The target is a DUF402 domain-containing protein from an Anaerolineales bacterium. Its binding site spans strands, loops and a stretch of helix, with aromatic and aliphatic side chains in one part and a cluster of acidic ones in another.

Target sequence: MTEITVLKQNPAGELLYQWQGKLLSQTSNQVLIEAAFNAESGKLIDIQLNQGDRFLETYYLDRWFNIFEIRDPQDDHLKGWYCNVSAPAVLRPGELVFRDFALDLLVYPDGRQFILDEDEFAALDCAPDERQLALDGLAQLQAEFAARFRKRL

The starting binder has 64 residues and meets the site with two helices and the loop between them: MDIDKLTPEERKKMRNKVQKRLQMLKSMLIHPGKNSPFAGMSSEEQEALREEYAYLKRLLKKLQ

Modelled complex:
């Protein structure tokens, strides 16, 4: 079992938060990490989060987002996806690091999408070229989820 | 503090501090870490963080 520390930074590289997970798989451009919600019951908008909920976290080494798939640990039903707009992740020995750009996408199991924290992104002090890369990343993220749900229809 | 009297530099510094705290609070609420000081937060503690988050979101608007 390979434990890994995830380090979430702001665009300036300052540490915001960290957590531990299990490294499940790694390819040339992706890292899959499993973590858990470790608190009493909470909420992400109207998604109920319970202690032990599984976060299946896909990090990309070449894209401007990550995707956290959230599942109930008892019956493995999908609760949704929470996605951070971030610079491409960097994998280091024992650590995965990403710079978060405050924009998030919440996708419900039925495919509805909600962009979160546009006001925080608007206030963010970051380089103009990275601001554009973040916006392009959000557009790509939305298009990929839209395509997934179109194929199901 | 009277935010209307801040210089542009002071306003930017305060915006950056508020922004950083907002991102930290969001992380604590969505992903309480197993071995962090926030592990095992009660519903009451989570509500207190949500109230701080809401307050800082309003403050951020005023600092723009």
């Amino acid at each position: 079992m390979t434990e890994i520390t995830v380090l979430k930074q702001n665009p300036a590289g300052e540490l915001l938060y960290q957590w531990q997970g299990k490294l499940l798989s790694q390819t040339s451009n992706q890292v899959l990490i499993e973590a858990a919600f470790n608190a009493e019951s909470g909420k992400l908008i109207d998604i109920q989060l319970n202690q032990g909920d599984r976060f299946l976290e896909t990090y990309y080494l070449d894209r401007w987002f990550n995707i956290f798939e959230i599942r109930d640990p008892q019956d493995d039903h999908l609760k949704g996806w929470y996605c951070n707009v971030s610079a491409p992740a960097v994998l280091r020995p024992g650590e995965l690091v990403f710079r978060d750009f405050a924009l998030d996408l919440l996708v419900y199991p039925d495919g509805r999408q909600f962009i979160l924290d546009e006001d925080e992104f608007a206030a963010l002090d970051c380089a103009p070229d990275e601001r554009q890369l973040a916006l392009d990343g959000l557009a790509q993220l939305q298009a990929e989820f839209a395509a997934r749900f179109r194929k199901r229809l | 503090m009277d935010i209307d009297k801040l210089t542009p530099e002071e306003r930017k510094k305060m915006r950056n501090k508020v922004q950083k705290r907002l991102q930290m609070l969001k992380s604590m609420l969505i992903h309480p870490g197993k071995n962090s000081p926030f592990a095992g937060m009660s519903s009451e503690e989570q509500e207190a963080l949500r109230e701080e988050y809401a307050y800082l979101k309003r403050l951020l608007k005023k600092l723009q």

The structures and binding effects described here are computed, so treat them as plausible estimates rather than measurements. Each trial mutates the running best, initially the starting binder. Mutated residues always belong to the binder, and the partners they contact belong to the target.

Trial 1 makes p.Ser27Tyr in the first helix, where serine hydrogen-bonds to target Lys8 and rests against Tyr17. The mutation is predicted to weaken binding greatly. The variant cannot be placed reliably on the target, perhaps because a ring does not fit the space serine occupies.

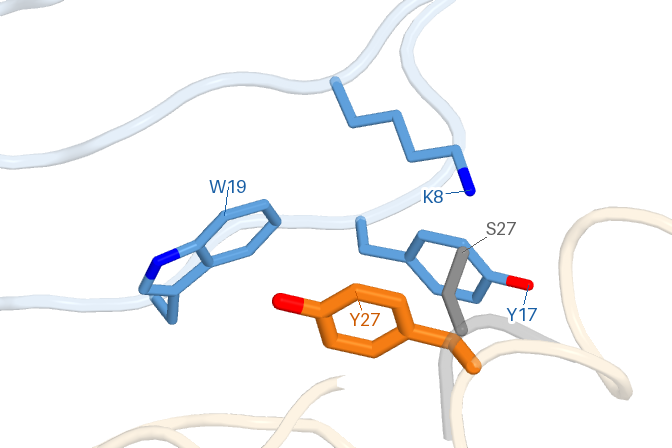
The p.Ser27Tyr site, with the old side chain in gray, the new one in orange, and target Lys8, Tyr17 and Trp19 in blue. Each close-up shows one of several predicted models, with close polar atoms joined by dashes; the text counts only contacts that most of the models share.

Trial 2 combines p.Lys34Tyr, p.Tyr53Phe and p.Lys57Arg. In the loop, Lys34 grazes target Asn38; in the second helix, Tyr53 hydrogen-bonds to target Asp117 and Glu120, while Lys57 forms salt bridges with both and with Asp119. Predicted affinity is lower. Tyr34 gains a backbone hydrogen bond with target Gln20, but Phe53 has no stable partner and Arg57 keeps only Asp119. The loosened hold on the acidic cluster probably outweighs the gain.

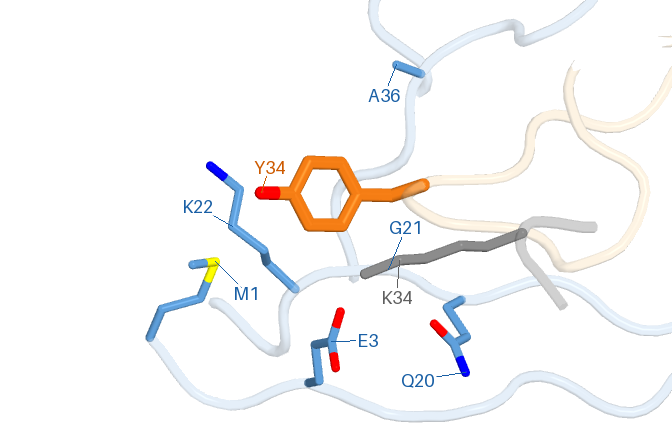
The p.Lys34Tyr site near target Gln20, Gly21 and Lys22, with the old binder laid onto the new pose.

Trial 3 pairs p.Lys34His with p.Leu60Phe. Lys34 brushes target Asn38, and Leu60, in the second helix, lies against target Glu120 and Ala123. The pair is expected to hurt. His34 makes only glancing contacts and Phe60 keeps leucine's partners, yet binder Asn16 loses its hydrogen bond to target Asp125 and binder Gln19 loses packing. The larger ring may nudge the first helix, though neither mutation is tested alone.

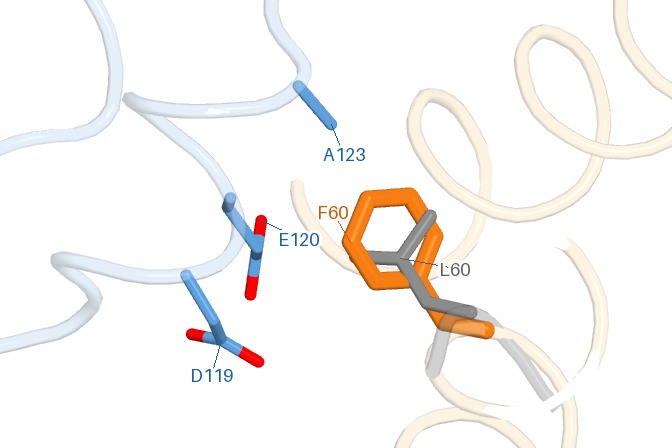
The p.Leu60Phe site beside target Asp119, Glu120 and Ala123.

Trial 4 makes p.Ser27Asn and p.Gly40Ser, replacing the serine next to target Lys8 and Tyr17 and a loop glycine whose backbone bonds to target Asn38. The predicted effect is strongly negative, and no dependable binding arrangement emerges. Crowding at position 27 would fit the tyrosine result, but the loop may also need glycine's flexibility.

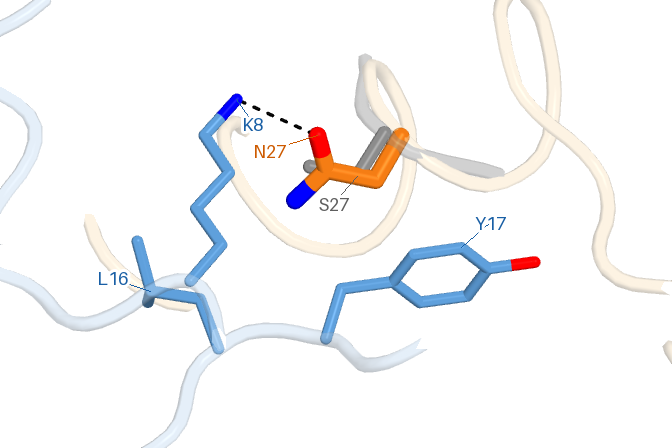
The p.Ser27Asn site with target Lys8, Leu16 and Tyr17.

Trial 5 introduces p.Asn16Ser and p.Leu60Pro. Asn16, in the first helix, hydrogen-bonds to target Asp125, and Leu60 touches target Glu120 and Ala123. Together they are predicted to be very harmful, leaving the binder's placement uncertain. Proline lacks the backbone hydrogen that a helix uses and may distort it, while serine may be too short to reach Asp125.

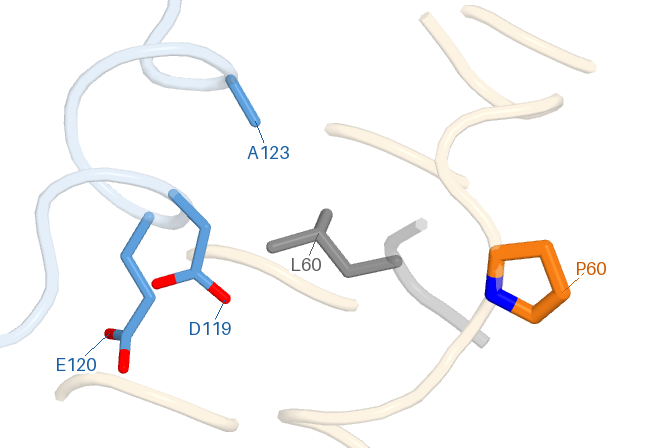
The p.Leu60Pro site near target Asp119, Glu120 and Ala123, with the variant laid onto the earlier pose.

Trial 6 makes p.Ile30Tyr and p.Gln64Glu. Ile30 ends the first helix among target Leu44, Phe55 and Tyr82, and the terminal Gln64 touches target Ala123. Binding is predicted to weaken. Tyr30 contacts target Lys43 and Leu44 but neither aromatic ring, and Glu64 has no lasting contact. Tyrosine may be too large for this hydrophobic pocket, and added negative charge near the acidic cluster could also contribute.

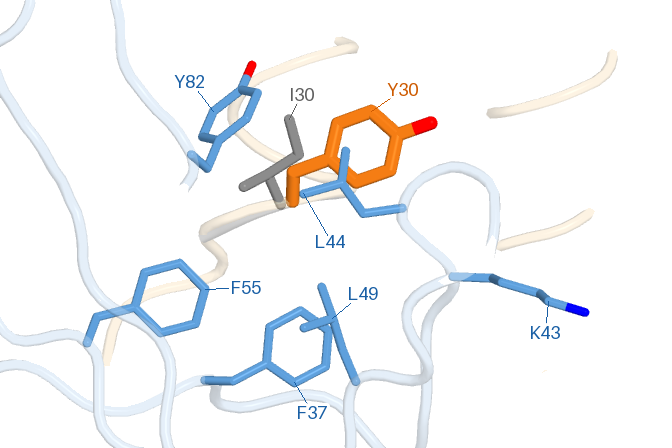
The p.Ile30Tyr site among target Lys43, Leu44, Phe55 and Tyr82.

Trial 7 tests p.Lys34Asn, at the loop lysine that only skims target Asn38. The mutation is predicted to be helpful and enters the running best. Asn34 hydrogen-bonds to Asn38 and pairs its backbone with that of target Gln20. A short, neutral amide probably suits this polar edge better than a long, mobile lysine.

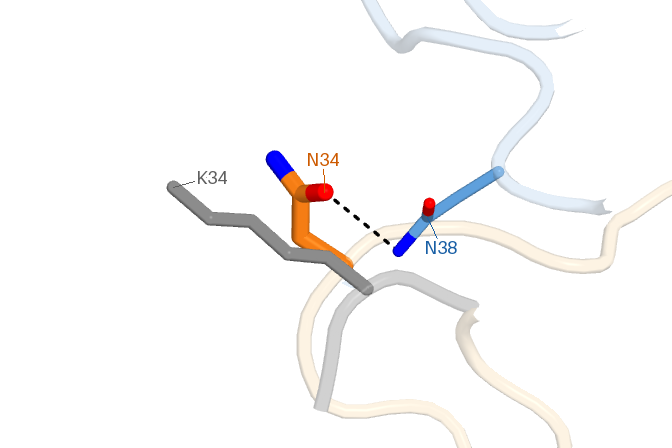
The p.Lys34Asn site beside target Asn38.

Trial 8 changes the first helix with p.Gln19Val and p.Gln23Arg. Gln19 touches target Leu124 and bonds to the Glu120 backbone; Gln23 lies against target Leu16 and Ala102 and hydrogen-bonds to Asp100. Predicted affinity is higher, and both mutations are carried forward. Val19 rests on target Ala123, while Arg23 forms salt bridges with target Asp100, Asp104, Asp117 and Glu120. Arginine's broad, positive tip plausibly compensates for nearby target Lys8 and for salt bridges lost by binder Lys12 and Lys26, although valine's share is unknown.

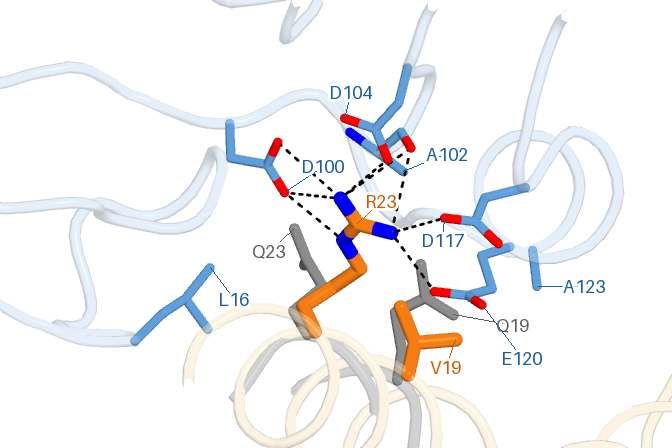
The p.Gln23Arg and p.Gln19Val sites with target Asp100, Asp104, Asp117, Glu120 and Ala123.

Trial 9 applies p.Arg23Lys to the arginine bridging those acids. The predicted effect is negative. Lys23 retains most of the partners but misses target Asp100, suggesting that a single amino group cannot span the cluster as arginine's guanidinium does.

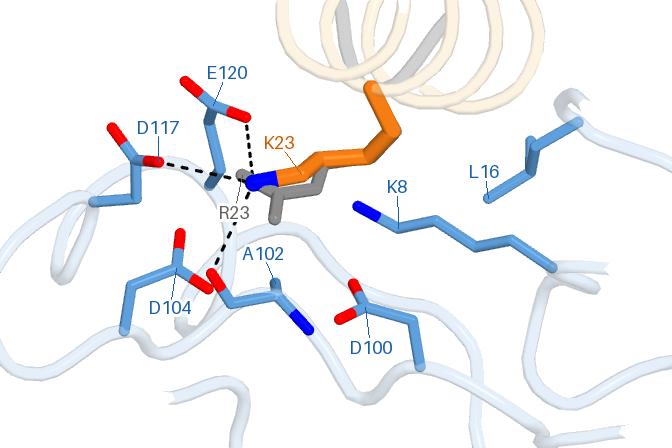
The p.Arg23Lys site with target Asp100, Asp104, Asp117 and Glu120.

Trial 10 couples p.Arg23Phe, at the acidic cluster, with p.Pro32Ile, at a loop proline touching target Phe37. Predicted affinity is far lower, and there is no trustworthy pose to inspect. Losing arginine's salt bridges is a likely cause, though the loop change may add to it.

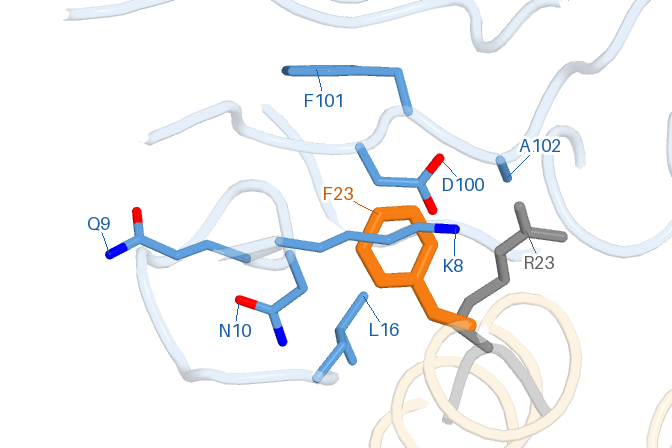
The p.Arg23Phe site near target Leu16, Asp100 and Ala102, with the variant laid onto the earlier pose.

Trial 11 makes p.Arg23Glu and p.Met41Tyr. Arg23 pairs with the target's acids, while Met41 in the loop touches target Ala39 and shares a backbone hydrogen bond with Glu40. The combination is predicted to be harmful. Glu23 still lies against target Leu16 and Ala102 but faces Asp100, Asp117 and Glu120, which presumably repel it. Tyr41 hardly reaches the target.

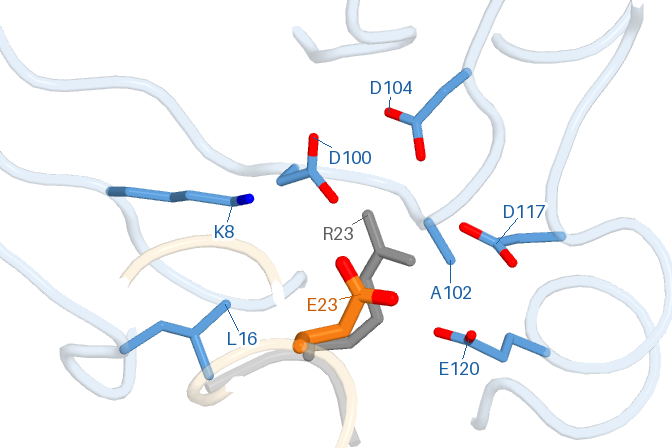
The p.Arg23Glu site with target Leu16, Asp100, Asp117 and Glu120.

Trial 12 brings together p.Met24Gln, p.Asn35Gly and p.Tyr53Arg. Met24 in the first helix touches target Leu16, Asn35 in the loop has no regular partner, and Tyr53 hydrogen-bonds to target Asp117 and Glu120. The set is predicted to strengthen binding and joins the running best. Gln24 keeps the packing and adds a hydrogen bond to the Leu16 backbone, Gly35 stays free, and Arg53 forms salt bridges with both acids. These gains may outweigh lost hydrogen bonds to target Glu40, but no single mutation can take the credit.

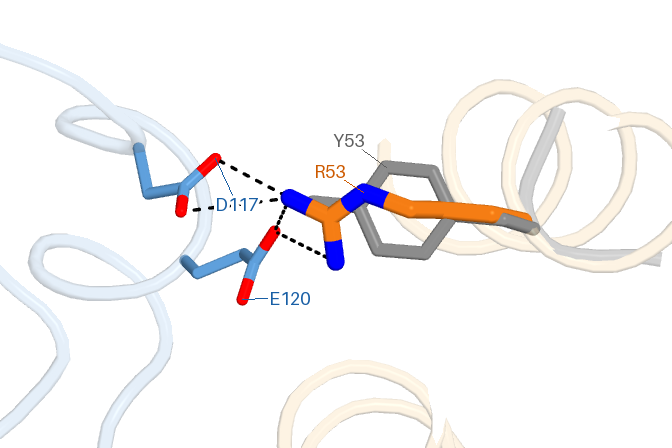
The p.Tyr53Arg site with target Asp117 and Glu120.

Trial 13 tests p.Pro32Gly, where proline now sits against target Phe37, Asn38 and Ala39. The change is predicted to be harmless, but brings no clear gain and is not kept. Gly32 makes a backbone hydrogen bond with Ala39, which may offset the lost packing.

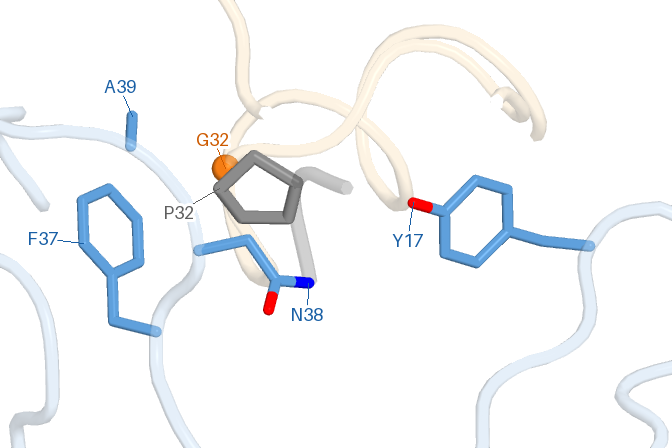
The p.Pro32Gly site with target Phe37, Asn38 and Ala39.

Trial 14 makes p.Ser36Leu at a loop serine with no persistent target contact. The predicted effect is about neutral, so the running best stands. Leu36 reaches target Gln20, but a hydrophobic touch on a polar residue probably adds little.

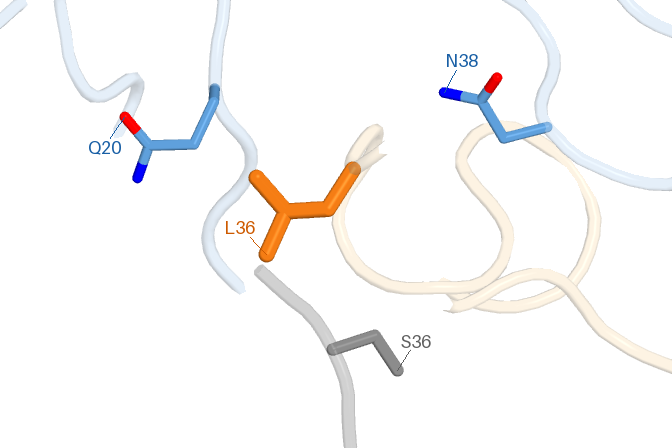
The p.Ser36Leu site near target Gln20 and Asn38, with the old binder laid onto the new pose.

Trial 15 makes p.Arg23Tyr alone, replacing the arginine among the target's acids. It is expected to hurt badly. Tyr23 packs widely, including against target Asn10, Pro11, Leu16 and Leu124, and bonds to the Asp100 backbone, but the salt bridges at this position are gone. Extra packing apparently cannot replace them. Since the glutamate variant suffers less, ring bulk may matter as well as charge.

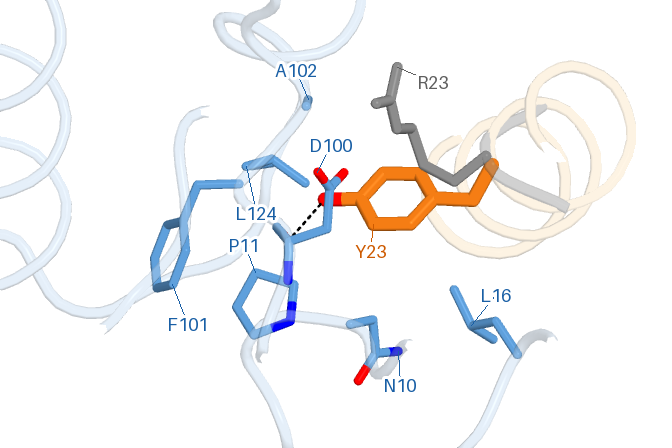
The p.Arg23Tyr site with target Asn10, Pro11, Leu16, Asp100 and Leu124.

Trial 16 pairs p.Ile30Val with p.Phe38His. Ile30 contacts target Leu44, Phe55 and Tyr82, while Phe38 in the loop by now has no consistent partner. Predicted affinity is about unchanged, and neither mutation is kept. Val30 holds on to Leu44 and Tyr82, and His38 only grazes target Tyr17 and Asn38. The pocket seems to accept a smaller branched side chain.

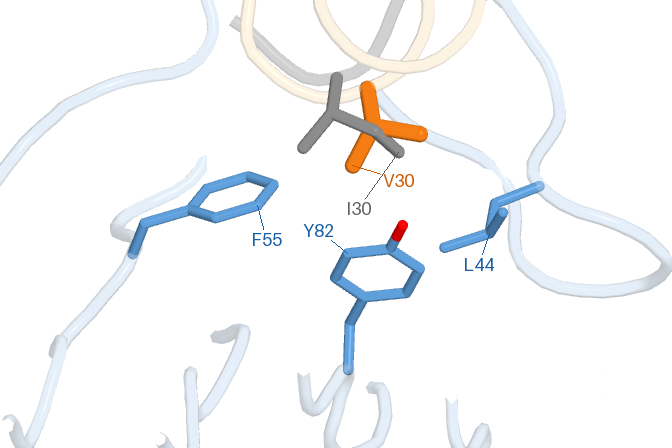
The p.Ile30Val site with target Leu44, Phe55 and Tyr82.

The overall best is the design from trial 12, carrying p.Gln19Val, p.Gln23Arg, p.Met24Gln, p.Lys34Asn, p.Asn35Gly and p.Tyr53Arg. Its predicted affinity is far higher than the starting binder's, and its interface is modelled with confidence.

Final sequence: MDIDKLTPEERKKMRNKVVKRLRQLKSMLIHPGNGSPFAGMSSEEQEALREERAYLKRLLKKLQ

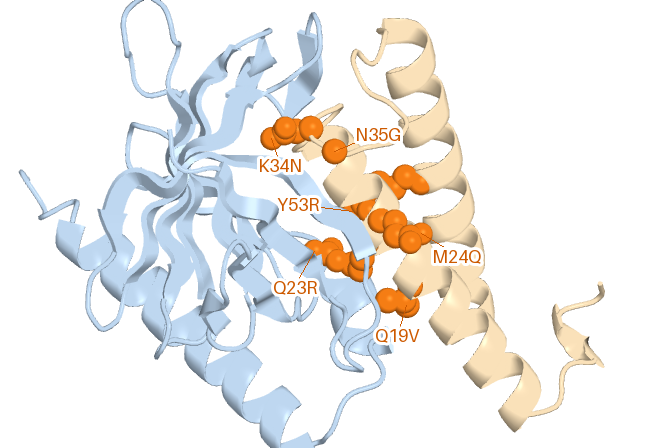
The final complex, with the target in pale blue, the binder in pale orange, and side chains that differ from the start as orange spheres.

Against this target, the predictions favor positive side chains facing the acidic cluster. The clearest case is arginine at binder position 23, which reaches target Asp100, Asp104, Asp117 and Glu120 and which even lysine does not match. Binder Lys26, Arg53 and Lys57 complete that network. The predictions also favor a small serine at 27, a branched aliphatic residue at 30 for the hydrophobic pocket, and a hydrogen-bonding asparagine at 34. Asparagine at 16, glutamine at 24 and leucine at 60 have support only from combined mutations, while the loop tolerates glycine at 32 and leucine at 36.

The predictions disfavor aromatic or acidic residues at 23 and larger ones at 27. With less certainty, they also argue against tyrosine at 30, phenylalanine at 53, and proline or phenylalanine at 60. Matching the site's charge and available space appears to count for more than adding contact surface.